# Shaping a nanobody against a lipocalin-like protein

The target is a lipocalin-like protein from Sediminibacterium.

Target sequence: MRKEIYIICSLLISLTYSLESKSQQIQSERKLITGTWVSTEGDWTFTFENDSICKEFLVKKLQGKYLYKITSANSYCGKLSQVDVNDKTISYLQLNNVETKEITCYENNGVSKTTLSITEYMMPEAALFKRKLISKKGK

Starting nanobody (VHH): QVQLQESGGGLVQAGGSLRLSCAASGSGFSEYVMGWYRQAPGKQRELVAVIYKSYTNYADSVKGRFTISRDNAKNTVYLQMDSLRPEDTAVYYCNAKRPRYAGVNYWGQGTQVTVSS

Predicted starting complex, target first:
Amino acid sequence: MRKEIYIICSLLISLTYSLESKSQQIQSERKLITGTWVSTEGDWTFTFENDSICKEFLVKKLQGKYLYKITSANSYCGKLSQVDVNDKTISYLQLNNVETKEITCYENNGVSKTTLSITEYMMPEAALFKRKLISKKGK
Amino acid sequence: QVQLQESGGGLVQAGGSLRLSCAASGSGFSEYVMGWYRQAPGKQRELVAVIYKSYTNYADSVKGRFTISRDNAKNTVYLQMDSLRPEDTAVYYCNAKRPRYAGVNYWGQGTQVTVSS
């Protein structure tokens, strides 16, 4: 009886911790992606504002404005890609064009403090971006 | 701007073949990623095949049965569909987009493909 209670509590604690870790990972990526990112090839820029708005620039000219989200494999982009929707290693950067309502899917290869890597669905090569740093003014 | 017009859809018996064509107007056809998508009633639109220059890729469900190709001189992309099955029944859409960028994406009106058993 008491061993069964401890086992059930341990399983519930593990499940709760797993769910919290996933939520924290998603929230961390949303914080990290915020800002301005310039492709390593130089002329392609994304800006991500808070957790909702993305603007895309080509040679400093605005190309589009999107609602963005980072999604799991169980999502529109995952179903479009026909991946295992239960694969927890897969995520997407999804862009919903605010004017046309069209959806663009990028595989999310990872975001760090300095680097964003995405792959356009079914294309062979990742696109790499560096964060555009805001210089700290000091004396 | 790019305008896309599909043709070649129709009714075909299972095991049969169809060839879809998509004519593109406008400049820069050779620089676009061209693709075929399909949507069956009540289902989400899904990618079938893409072609960019000499690179091709296919959904697993059609690999080995469907072939995408392009003729840059005619500004046309093709989908050869062989060994057709009833589950291939859908509206097929041609798509053109610039590689990598989200901001340029053009769709045709679609052509119906119906595969009877």

The site spans target strands carrying W44, E56, Y66 and Y106, a target loop from E120 to A126, and a helical patch around target Y76 and L80. Residues not marked as the target's belong to the nanobody, and numbering is sequential along each chain, with no antibody scheme.

All structures and outcomes here are model predictions, not experimental results. Each variant is compared with the parent sequence, the best design up to that point.

## 1. P99L

Is the P99L variant likely to gain or lose affinity for the target? It is likely to gain affinity.

In CDR3, P99 only grazes target E120, whereas leucine rests against target P124 and E125. The nanobody shifts: V33 moves from target M123 to P124, R45 gains a salt bridge to target E102, and R100 leaves target W44. Both a larger nonpolar side chain and a freer backbone may help. P99L joins the parent sequence.

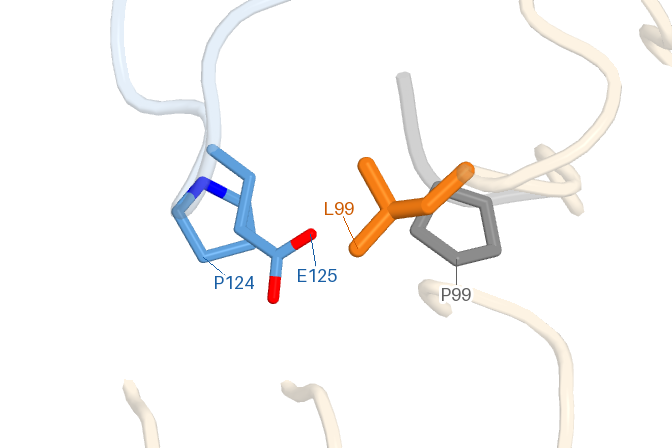
P99L near target P124 and E125, with the old binder laid onto the new pose, the old side chain gray, the new one orange and target residues blue. Dashes in these pictures mark polar contacts in a single prediction; a bond that most other predictions lack is treated as absent in the text.

## 2. Y101A

Is the Y101A variant worse at binding than the parent sequence? No, it is predicted to be about equivalent.

This CDR3 tyrosine lies against target E41 and D43. Alanine meets target W44 instead, as does V104, so the ring seems dispensable in this pose. The parent sequence keeps Y101.

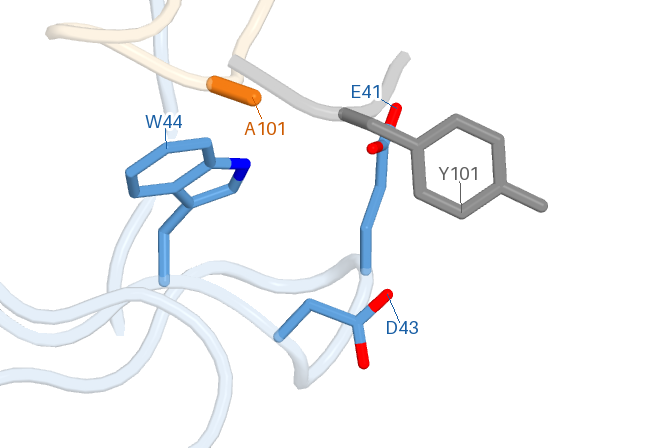
Y101A with target E41, D43 and W44.

## 3. Y55I

What does Y55I do to binding? It is predicted to impair binding severely.

In CDR2, Y55 lies against target M123 and P124 and hydrogen-bonds to the backbone of target M122. The variant cannot be placed reliably. Isoleucine has neither the flat ring nor the hydroxyl, which suggests that hydrophobicity alone is not enough here. Y55 stays.

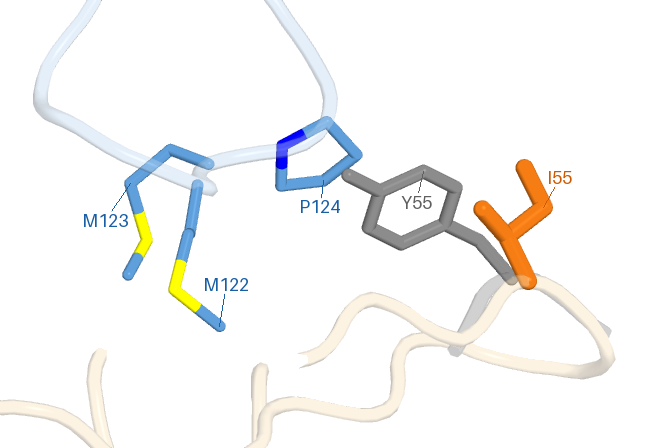
Y55I with target M122, M123 and P124.

## 4. R100D, Y101K, A102M

Is affinity likely to rise or fall with R100D, Y101K and A102M? Probably neither: predicted affinity holds.

Within CDR3, D100 puts a negative charge beside target E41, while K101 forms a salt bridge with target D43. M102 trades alanine's contact with target W44 for target F46, Y106, I118, A127 and F129. Repulsion may cancel the gains, but the effects cannot be separated. None is carried forward.

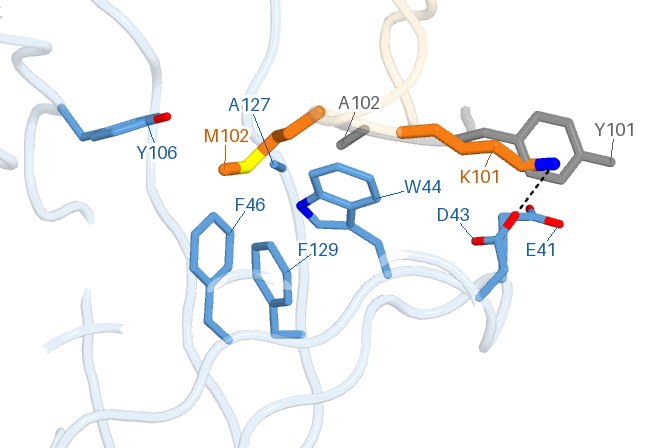
A102M and Y101K among target E41, D43, W44, F46 and Y106.

## 5. N57T, Y101K, G103A, V104Y

Does the variant with N57T, Y101K, G103A and V104Y bind worse than the parent sequence? Yes, it is predicted to be far worse.

In the parent sequence, N57 of CDR2 meets target M122, Y101 meets target E41 and D43, and V104 meets target L58. G103 skims target W44, E56 and L58. No dependable pose emerges for the variant. Since variant 4 tolerates K101, suspicion falls on the other substitutions, perhaps through crowding in CDR3. All are dropped.

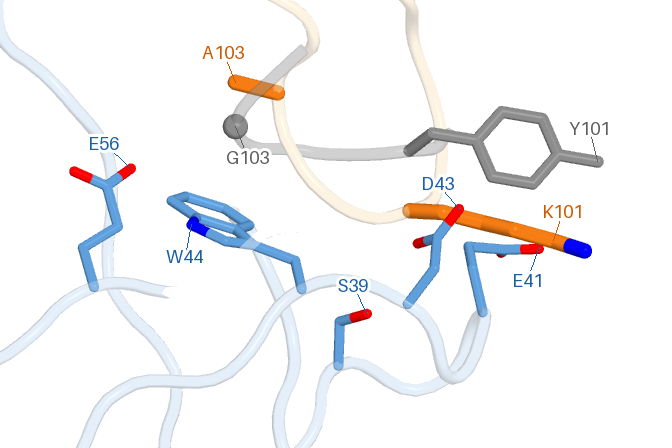
Y101K and G103A laid onto the earlier pose, near target E41, D43, W44 and E56.

## 6. N57Y, Y58N, L99P

How do N57Y, Y58N and L99P affect binding? They greatly weaken predicted binding.

N57 sits against target M122, which Y58 only brushes, and L99 contacts target P124 and E125. The variant's placement is uncertain. Restoring proline undoes an earlier gain, but the starting design docks with P99, so the CDR2 substitutions probably contribute. The parent sequence stands.

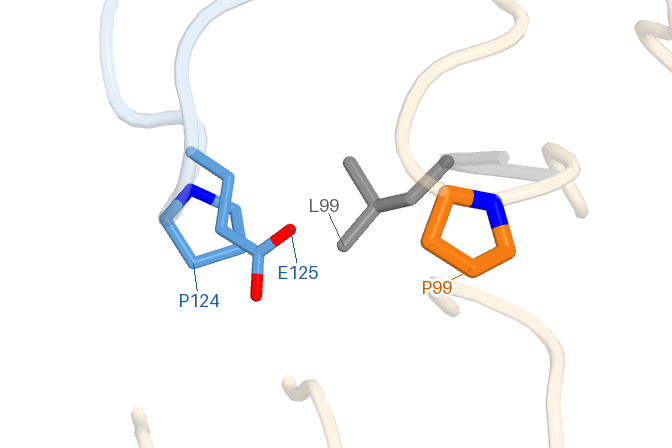
L99P laid onto the earlier pose, beside target P124 and E125.

## 7. V33R, R100N, G103S

Should V33R, R100N and G103S raise or lower affinity? They are expected to raise it.

In CDR1, R33 contacts target M123 where valine meets target P124. N100 leaves target E41 to settle against target W44 and A127. Its small amide hydrogen-bonds to the backbone of target E120 and E125, and its own backbone bonds to target Y106. S103 touches target Q63 and bonds to target E56 through both hydroxyl and backbone, while Y101 moves onto target W44 and L58.

These bonds plausibly anchor CDR3, though no single substitution can take the credit. All three enter the parent sequence.

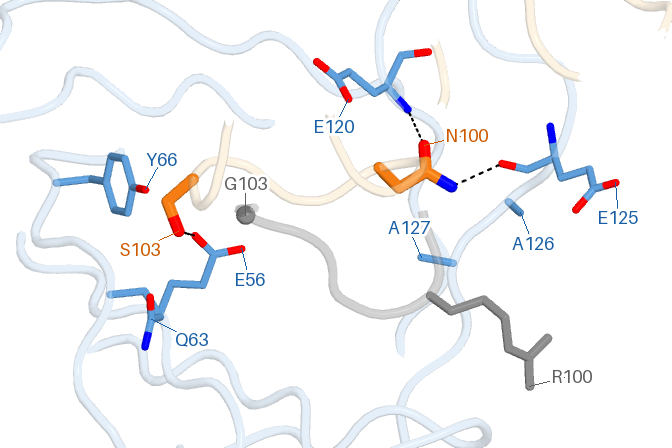
R100N and G103S near target E56, Q63, E120, E125 and A127, with the old binder laid onto the new pose.

## 8. Y52L, K97H, S103Y, V104Q

Is binding worse with Y52L, K97H, S103Y and V104Q? Yes, modelled binding is much worse.

Y52 in CDR2 hardly reaches the target, but K97 in CDR3 pairs with target E120, S103 bonds to target E56, and V104 meets target L58 and Q63. The variant has no trustworthy pose. Histidine, shorter and mostly neutral, may fail to keep the salt bridge, although any of the four could be responsible. None is kept.

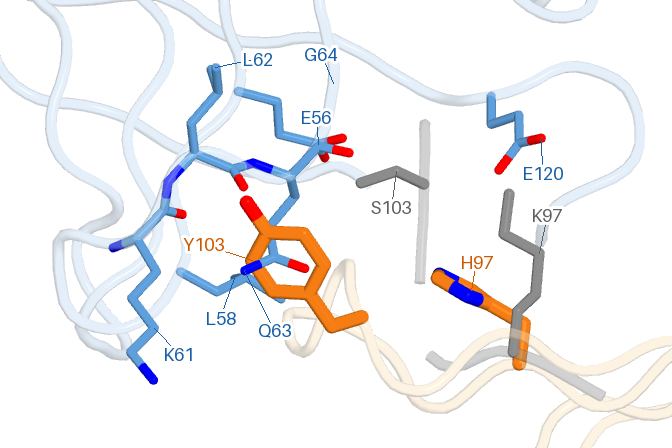
S103Y and K97H laid onto the earlier pose, near target E56, L58, Q63 and E120.

## 9. A59I, N100T, Y101F, V104L

What do A59I, N100T, Y101F and V104L do to binding? They are predicted to impair it greatly.

T100 keeps the backbone bond to target Y106 but loses asparagine's other contacts. F101 retains target W44 without target L58, and L104 only grazes target L58 and Q63. Position 59 in CDR2 remains peripheral. A looser CDR3 may outweigh a new salt bridge from R33 to target E120. The set is discarded.

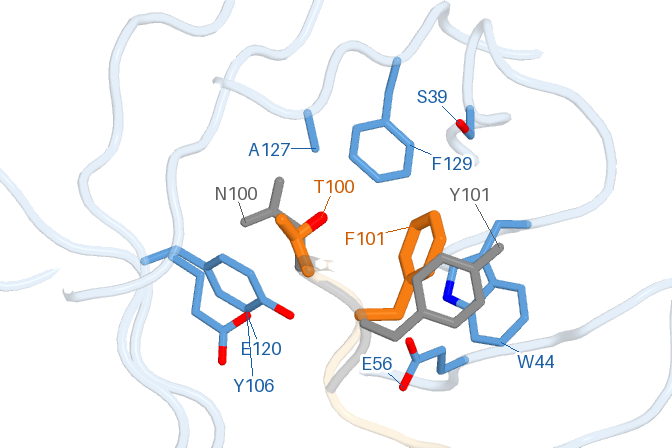
N100T and Y101F with target W44, Y106, E120 and A127.

## 10. A102P

Is the A102P variant likely to gain or lose affinity? It is likely to lose a great deal.

Proline preserves alanine's contacts with target F46 and Y66 but loses its backbone hydrogen bonds to target E56 and Y106. Nearby, N100 loses bonds to target Y106 and E120. Proline has no backbone NH to donate and restricts the loop's shape, which could explain both effects. A102 stays.

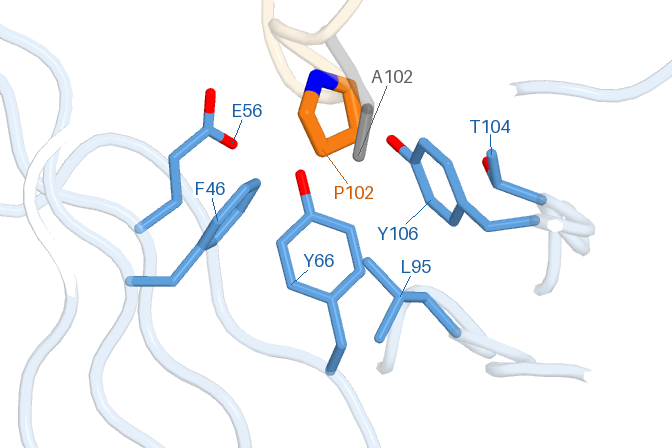
A102P with target F46, E56, Y66 and Y106.

## 11. V104R

Is the V104R variant a poorer binder than the parent sequence? Yes, it is predicted to be far poorer.

Valine touches target L58 and Q63, while arginine keeps only the former. Y55 loses its bond to target M122 and L99 leaves target E125, though N105 gains a bond to target E102. A long, charged side chain may suit this spot poorly, but the contacts do not explain so large a drop. V104 is retained.

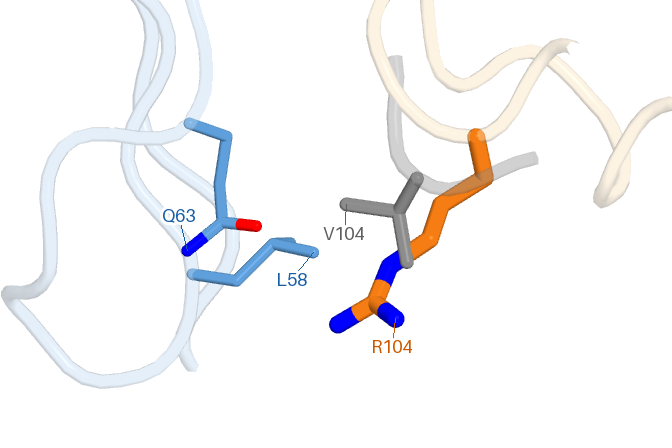
V104R beside target L58 and Q63.

## 12. L99W

How does L99W change binding? It sharply weakens predicted binding.

Leucine lies along target M123 and E125. Tryptophan instead reaches target W44 and A127, the surface N100 uses in the parent sequence. The bulky ring may intrude on its neighbour, but this is tentative, as N105 and W107 actually gain bonds to target E102. L99 stays.

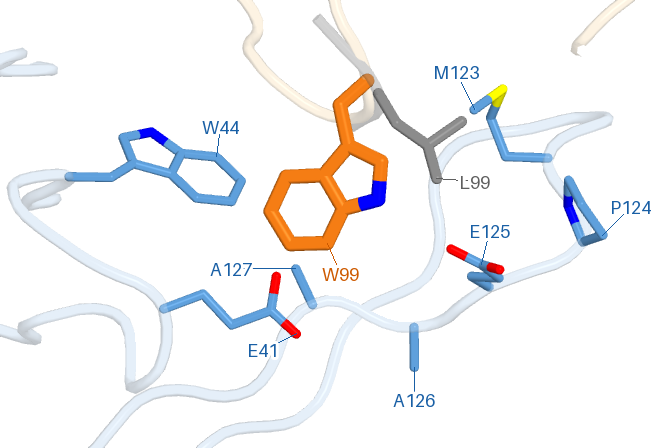
L99W with target W44, M123, E125 and A127.

## 13. V50L, N100F, A102S, S103W

Are V50L, N100F, A102S and S103W likely to add or cost affinity? They are likely to add it.

F100 gives up asparagine's side-chain bonds but nestles among target W44, Y106, I118, T119, E120, A126 and A127, with its backbone bonded to target Y106 and E120. These partly aromatic, partly aliphatic surroundings should suit a phenyl ring.

S102 keeps a backbone bond to target E56 and adds hydroxyl bonds to target E56 and Y106. W103 trades serine's bonds to target E56 for bonds to target Q63 and Y66, spreading across target E56, L58 and Q63. In CDR2, L50 keeps target M123 but leaves target M122.

Elsewhere, R33 pairs with target E120, framework Y37 and Q44 reach target L80 and Y76, and Y55 loses its bond to target M122. The gain belongs to the whole set, which enters the parent sequence.

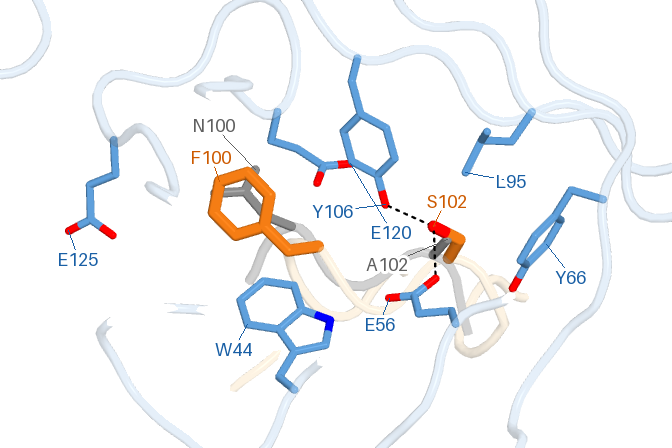
N100F and A102S with target W44, E56, Y66, Y106 and E120.

## 14. F100N

Does the F100N variant bind worse than the parent sequence? Yes, it is computed to be far worse.

Without the ring between target W44, Y106 and I118, no convincing pose is found. This lone substitution shows that the present design depends on F100. Asparagine serves in variant 7, so its suitability apparently depends on the surrounding sequence. F100 stays.

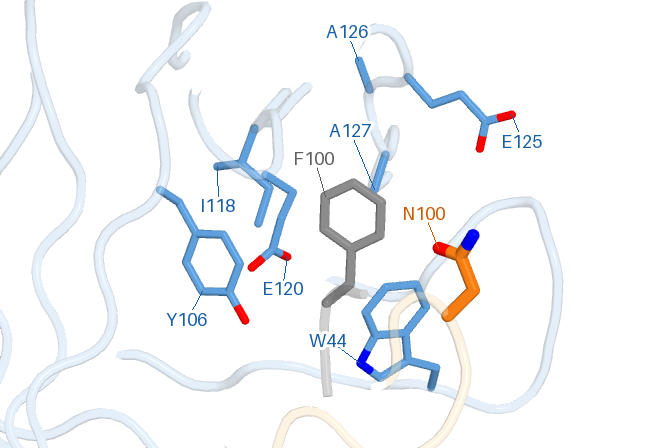
F100N laid onto the earlier pose, among target W44, Y106, I118 and A127.

## 15. N57G, Y58M, K97V, S102L

What happens to binding with N57G, Y58M, K97V and S102L? It is expected to suffer badly.

Y58 is marginal, but the other substitutions remove polar side chains with partners: N57 bonds to the backbone of target M122, K97 to target Y106 and E120, and S102 to target E56 and Y106. Their loss is a plausible cause, though the variant cannot be positioned with confidence. The parent sequence is unchanged.

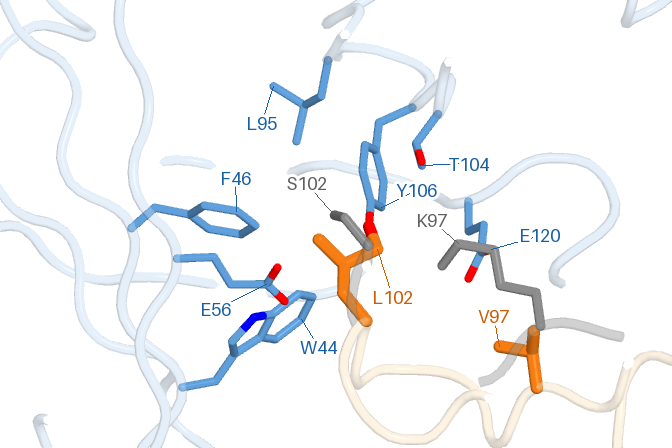
S102L and K97V with target F46, E56, Y106 and E120.

## 16. F100N, Y101A, W103S

Is affinity likely to rise or fall with F100N, Y101A and W103S? It is likely to fall steeply.

CDR3 loses the rings that cover target W44, L58, Q63 and Y106, and no reliable complex results. F100N alone causes a large loss, so this says little about the other two substitutions. None is adopted.

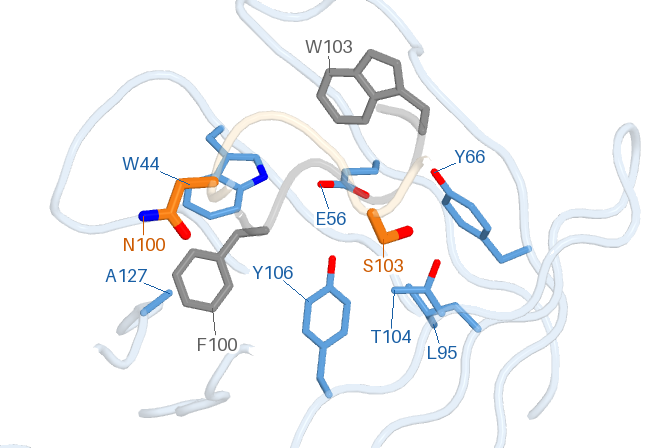
F100N and W103S laid onto the earlier pose, near target W44, E56, Y66 and Y106.

## What this target wants from a binder

The best design is variant 13, which differs from the start by V33R, V50L, P99L, R100F, A102S and G103W. It is predicted to bind far better than the starting nanobody, with moderate confidence in its interface.

Final sequence: QVQLQESGGGLVQAGGSLRLSCAASGSGFSEYRMGWYRQAPGKQRELVALIYKSYTNYADSVKGRFTISRDNAKNTVYLQMDSLRPEDTAVYYCNAKRLFYSWVNYWGQGTQVTVSS

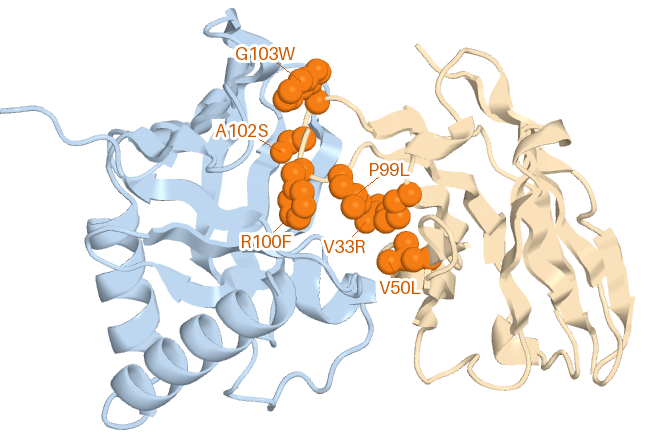
The final complex, with the target pale blue, the binder pale orange and side chains that differ from the start as orange spheres.

The predictions favor a CDR3 that combines nonpolar packing with backbone hydrogen bonds. Leucine at 99 and, in the final setting, phenylalanine at 100 have direct support from single substitutions. A small hydrogen-bonding residue at 102 near target E56 and tryptophan at 103 over target L58 and Q63 are supported only as part of a set. Compact valine is favored at 104, while 101 tolerates alanine, at least in an early pose.

Around CDR3, the favored design places positive R33 and K97 by target E120, and lays L50, Y52, Y55 and N57 along target M122 to P124. The ring of Y55 seems to matter more than its hydrogen bond, which the best design lacks. Framework Y37, Q44 and L47 meet the target's helical patch.

The predictions argue against isoleucine at 55, proline or tryptophan at 99, proline at 102 and arginine at 104. Every variant altering N57 or K97 also fares poorly, though always alongside other substitutions. Finally, as N100 shows, a residue that suits one version of the loop needs checking again once its neighbours change.